User: The target is peptidoglycan hydrolase gp27 from Acyrthosiphon pisum secondary endosymbiont phage 1: MTKPLTKGEIVLFALRKAGIASEATNIDVEPQSFEEGINDLEDLMAELQITFGDLGYQFSAEEENPTSDDASGLPRKYKQVMGYQLMLRMLSDYGIEPTPRQEASAAAAYDALLTDTLSVPSIARRGDMPVGQGNNYTALGTASYYVERGFHAKNTDPVS

The starting design is a 69-residue minibinder: SPSSERRIRRVMNIYARFLLFAAYARRGFEPARKVARRQLRRFGRLFDELEPEEQEVALALIEEEERAQ

Predicted starting complex, target first:
Amino acid sequence: MTKPLTKGEIVLFALRKAGIASEATNIDVEPQSFEEGINDLEDLMAELQITFGDLGYQFSAEEENPTSDDASGLPRKYKQVMGYQLMLRMLSDYGIEPTPRQEASAAAAYDALLTDTLSVPSIARRGDMPVGQGNNYTALGTASYYVERGFHAKNTDPVS
Amino acid sequence: SPSSERRIRRVMNIYARFLLFAAYARRGFEPARKVARRQLRRFGRLFDELEPEEQEVALALIEEEERAQ
């Protein structure tokens, strides 16, 4: 049995890929910044569950703060995709445009997640949602490069 | 300052996510309700940590966004 993937491992991956960690920039990673990264991960995972359903992520109780040593509940194969998605969120918060390489890596990892989680990969470019489905408020609507890969995040039909 | 701009931007991004998922929750997408509550709580905490001048900027941006609706 492999070691559990911790929430801290995902956040550190994201910080490293964003170039925010001290090893990649002159910007020091402060404890508050890392702790906010853990909170960012919780919010990201809740957002992704709108698209993918329950991925197994272990949410902290509402009145408790998540910690870096907490097991994420995710299989280790998802470290990269969640780390890259978190990276994009962090870059946006710092007002930094992702480089083409950062965007491409995130897109490739996200595409692999879509393939891994879908029973029929050929329909991945059409968003099927539960009752009450959105009018275009999905998180995927903010990632236009997924649309160019044949994913139609805003092209949903009502389930009847 | 760059640090102030970063803090304000982060607060505004969290507010925008709150609005997005609150809208989903109002349309009955229940998983979005938890996300919206979390974002609002987080917004409040980070807003309170802003300097008074930064708070004024954030409120002005919020008011501007609401008028544009």

What is the site like?

Model: It is largely helical, with acidic target residues such as E36, D40, E42, D43 and D93 alongside nonpolar A46, I50 and F59. All structures and binding outcomes here are computed predictions, not laboratory measurements.

User: What do the binder mutations L20->W in helix 1, F29->N in the following loop, and P31->L and V35->Y in helix 2 do?

Model: They are expected to help greatly, making this candidate the current lead. The start has no reliable placement, but now W20 rests on target E47 and I50, while L31 and Y35 cover target A46 and F59. Y35 also hydrogen-bonds to target E42, and N29 grazes target I50. Nonpolar burial and removing a helical proline may both contribute.

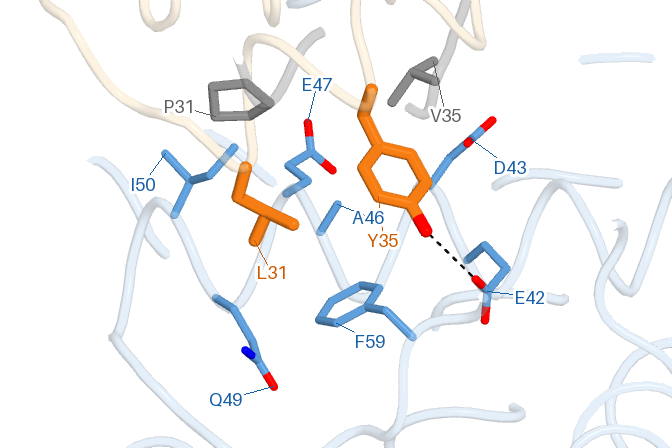
V35->Y and P31->L near target E42, A46, I50 and F59, with old side chains gray, new ones orange and target residues blue. The close-ups each come from a single predicted structure, whose polar contacts are dashed; the description keeps to bonds found in a majority of the models.

User: What about adding N13->Y, A16->M and L19->W in helix 1, with F43->N in helix 2?

Model: This candidate badly underperforms the current lead in silico. N13's hydrogen bond to target D93 is given up, and no dependable pose remains to show which mutation is responsible.

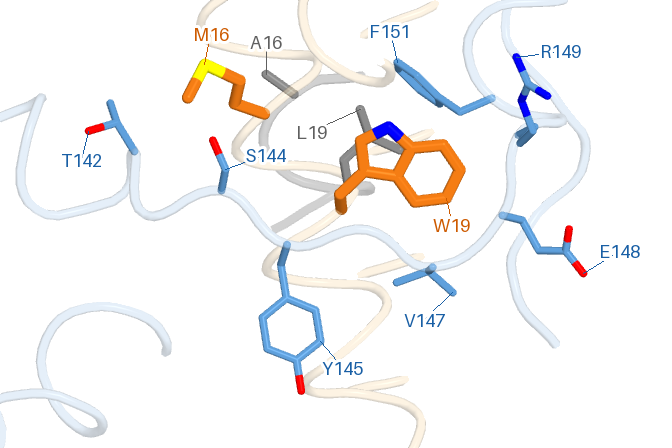
L19->W and A16->M near target Y145, V147 and F151.

User: And L19->K with E66->Q in helix 3?

Model: Predicted binding is about level, so the lead stays. Position 19 trades a faint touch on target G150 and F151 for one on N136, while position 66 leaves target F151. Both seem peripheral.

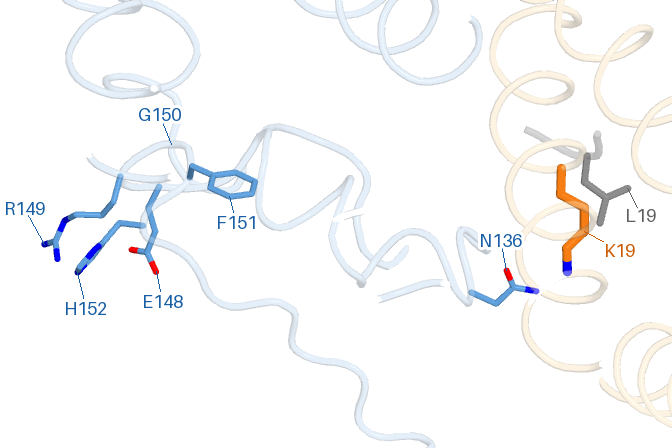
L19->K near target N136, G150 and F151.

User: R6->Y and N13->H, both in helix 1?

Model: The pair outperforms by a wide margin in silico and joins the current lead. Y6 lies against target D93 and Y94, where arginine met only Y94. H13 keeps the hydrogen bond to target D93 and adds packing against it and S92. Rings may fit this patch better, though neither earns separate credit.

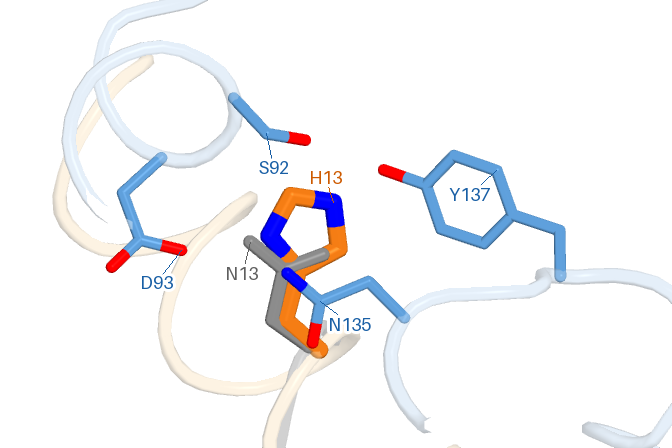
N13->H near target S92 and D93.

User: R10->N and Y15->F in helix 1, plus E66->Q?

Model: These are expected to hurt severely. R10 forms salt bridges with target E36, D40 and D93, which short, neutral asparagine cannot replace. That is the likely cause, since positions 15 and 66 make no lasting contact.

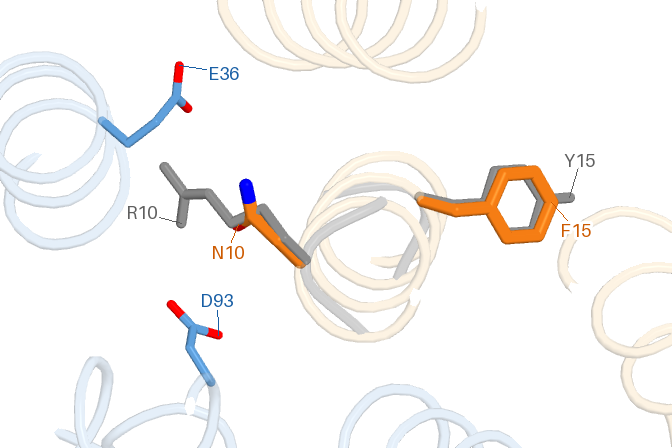
R10->N and Y15->F, with target E36 and D93.

User: N29->F, with A32->L, R38->S and L40->Y in helix 2?

Model: The candidate underperforms heavily in silico, with no trustworthy pose. Losing R38's hydrogen bonds to target N39 and salt bridge to D43 may matter, but the mutations cannot be separated.

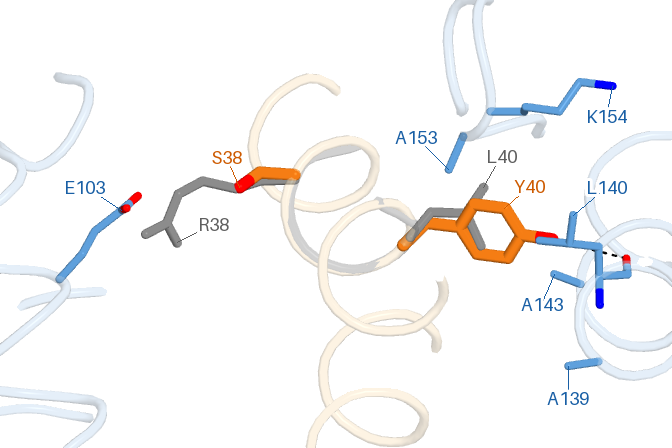
L40->Y and R38->S, with target A139, L140 and A143.

User: F18->M in helix 1 and Y35->L?

Model: They are expected to hurt. Position 18 stays off the target. L35 keeps target A46 but loses E42 and F59, suggesting that tyrosine's hydroxyl and ring are useful.

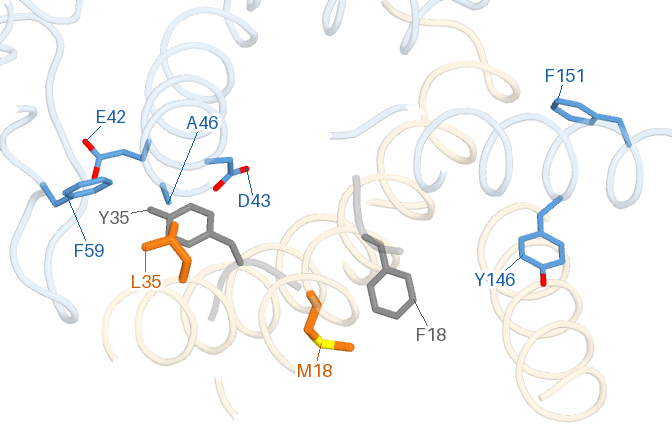
Y35->L and F18->M, with target E42, A46 and F59.

User: Y6->F and L31->Q?

Model: In silico, this underperforms sharply. F6 retains contact with target D93 and Y94, whereas Q31 only skims target A46 and F59, which leucine covered. A polar amide probably suits that patch poorly, though Y6's hydroxyl could also count.

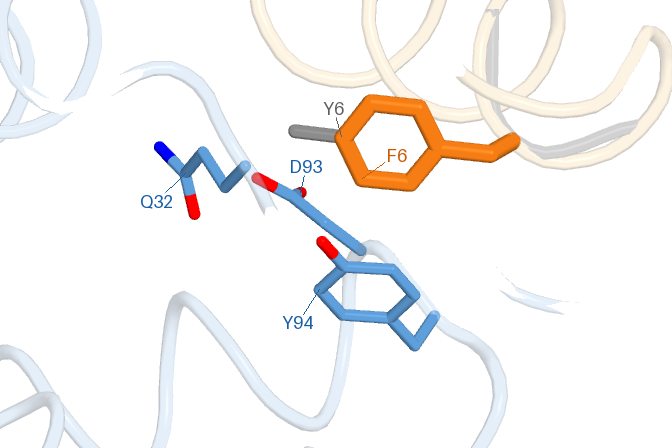
Y6->F near target Q32, D93 and Y94.

User: Y6->R, H13->R and F21->I along helix 1, with Y35->V?

Model: Together they are expected to hurt greatly. I21 and V35 cover less of the target's E42 to I50 stretch than the aromatics did. R13 pairs with target D40 and D93 but approaches the target's positive R89, and binder R10 loses its salt bridges. R6's new bridge to target D28 apparently cannot compensate.

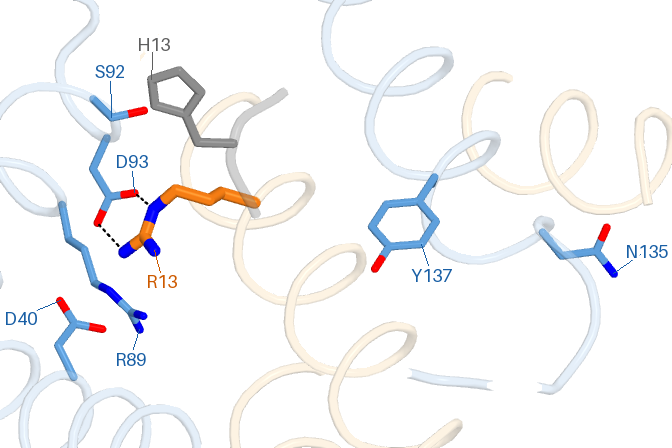
H13->R near target D40, R89 and D93.

User: Y6->N and E66->N?

Model: This candidate underperforms in silico. N6 touches target Y94 but no longer D93, and binder R10's salt bridges disappear as the pose moves. With position 66 out of contact, the missing ring is the likelier cause.

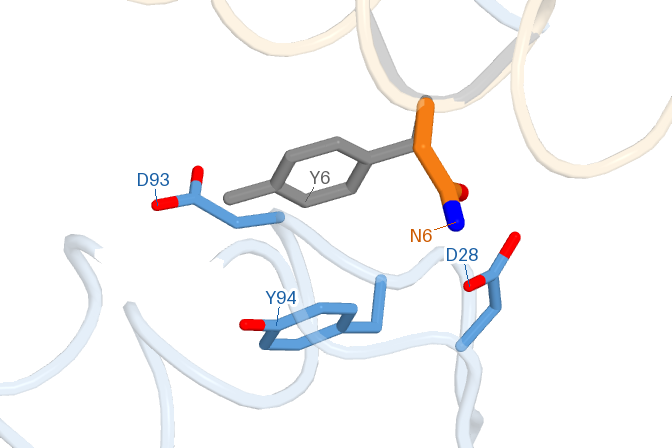
Y6->N near target D28, D93 and Y94.

User: What if Y6->N comes with W20->L?

Model: That is expected to hurt a great deal. The same contacts are lost at binder positions 6 and 10, and L20 leaves target I50 for T142 and Y146. The steeper drop hints that tryptophan's broad ring matters.

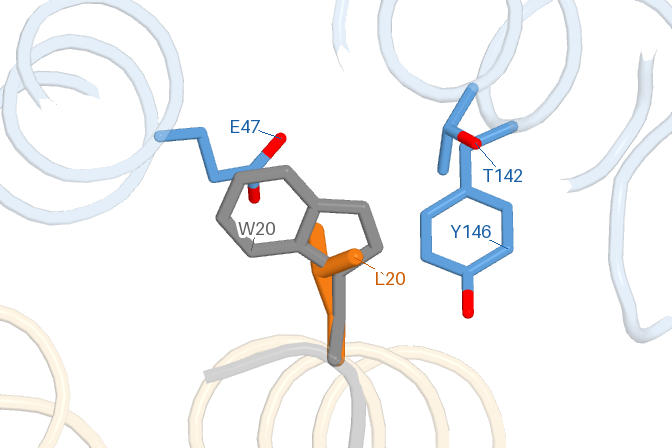
W20->L near target E47, T142 and Y146.

User: Q39->K in helix 2 and I62->S in helix 3?

Model: The prediction is essentially unchanged, so neither is kept. K39 turns a hydrogen bond with target D43 into a salt bridge, and S62 meets target F151. Binder R42 and R45 lose salt bridges, perhaps cancelling the gain.

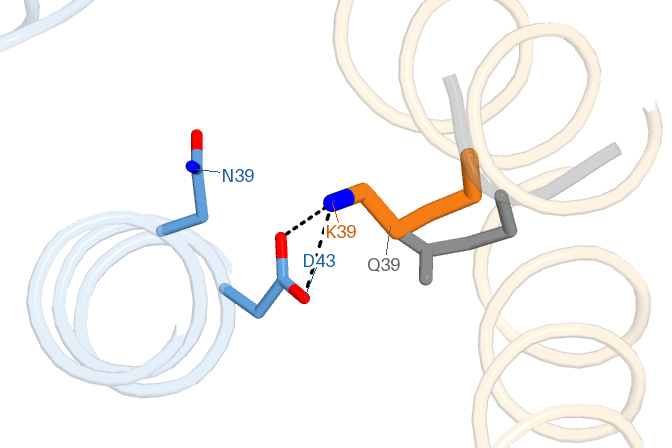
Q39->K near target N39 and D43.

User: R26->V in helix 1 and K34->R in helix 2?

Model: The pair underperforms in silico. Local contacts don't explain it: position 26 has none, and R34 keeps lysine's bond to the target's S60 backbone while adding A61. Elsewhere, binder R17 and F21 lose target D43.

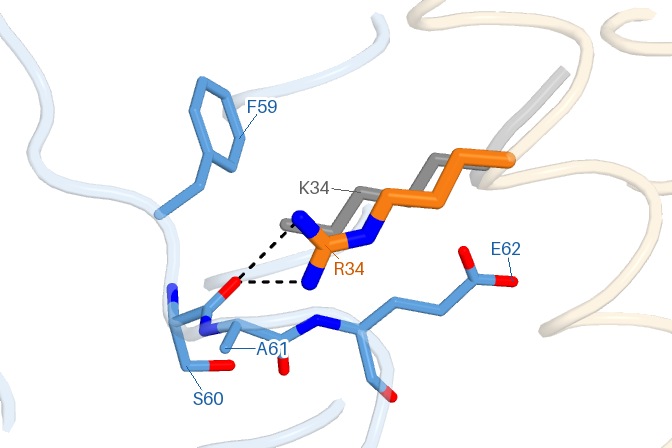
K34->R near target S60, A61 and E62.

User: H13->R, F21->I and L31->A, plus E65->Y in helix 3?

Model: These are expected to hurt badly, and the binder docks differently. A31 no longer reaches target A46 or F59, I21 loses target D43 and A46, and R13 again nears target R89. Y65 stays out of contact. Thinner packing and charge repulsion are plausible causes.

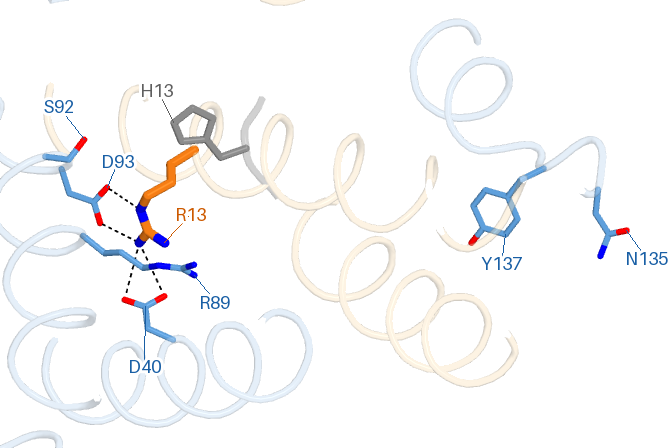
H13->R with target D40, R89, S92 and D93.

User: H13->R and E65->Y with W20->L?

Model: This underperforms by a large margin in silico. L20 loses target I50, and Y65 remains unengaged. R13 bridges to target D40 and D93 beside R89 while binder R10 loses those partners, so the arginines may compete.

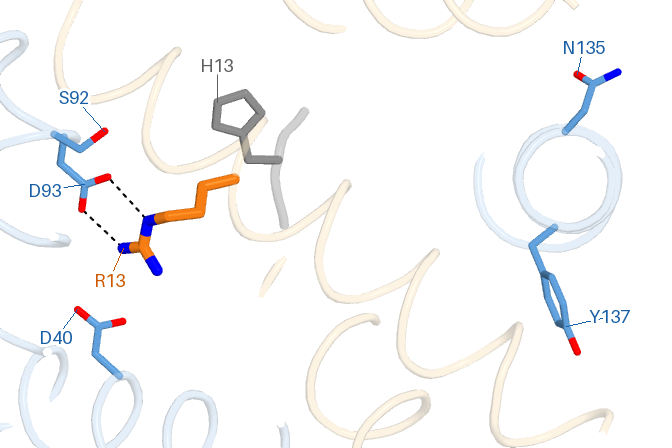
H13->R beside target D40, S92 and D93.

User: A16->N, L40->V and E65->Y?

Model: They look neutral in silico, and the lead stands. Alanine leaned on target N136, whereas N16 hydrogen-bonds to the target backbone at N136 and T138. Y65 reaches target T138 and A139, and V40 makes no stable contact. Extra contacts need not improve predicted binding.

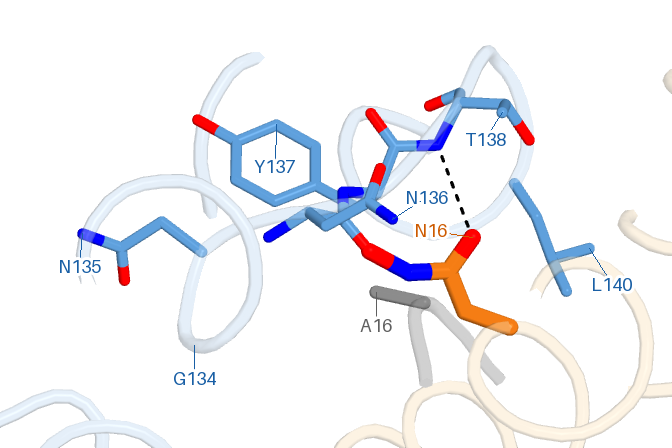
A16->N near target N136, Y137 and T138.

User: S4->T in helix 1, Q39->V, and L50->M in a loop?

Model: These are expected to help, and the candidate becomes the current lead. The contacts offer little explanation: T4 and M50 have no steady partners, and V39 merely brushes target D43, where glutamine made a hydrogen bond. A shift lets binder R38 bond to the backbone of target E64, which may contribute.

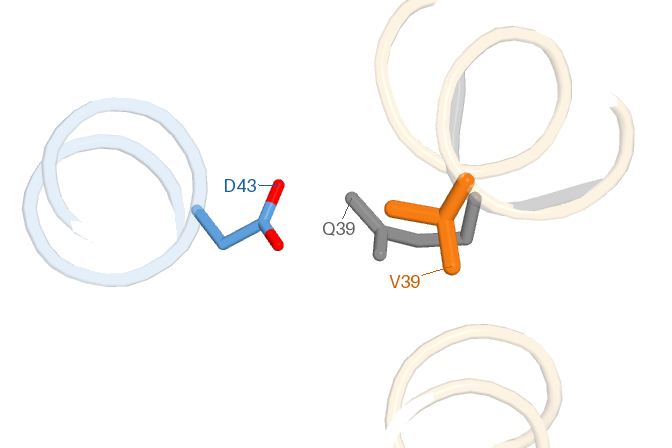
Q39->V near target D43.

User: Which design is best overall?

Model: That last candidate, which far outperforms the start in silico: SPSTEYRIRRVMHIYARFLWFAAYARRGNELARKYARRVLRRFGRLFDEMEPEEQEVALALIEEEERAQ

It carries S4->T, R6->Y, N13->H, L20->W, F29->N, P31->L, V35->Y, Q39->V and L50->M, and its interface is confidently predicted.

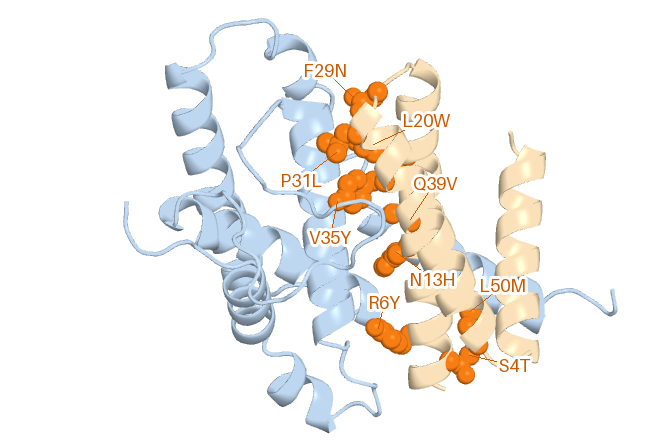
The final complex, with the target pale blue, the binder pale orange and side chains that differ from the start as orange spheres.

User: What does this target want from a binder?

Model: The predictions favor large nonpolar side chains over target A46, I50 and F59, supplied by binder W20, F21, L31 and Y35, whose hydroxyl also reaches target E42. Around target S92, D93 and Y94, they favor the rings of binder Y6 and H13. Binder R10, R17, R42 and R45 meet the target's acidic E36, D40 and D43, while binder K34, R37, R38 and R41 engage the loop around target E62.

Because the mutations come in groups, single-position preferences are inferences. Still, the predictions argue against shrinking the binder's aromatics, making position 31 small or polar, removing the charge at 10, or placing arginine at 13 beside target R89.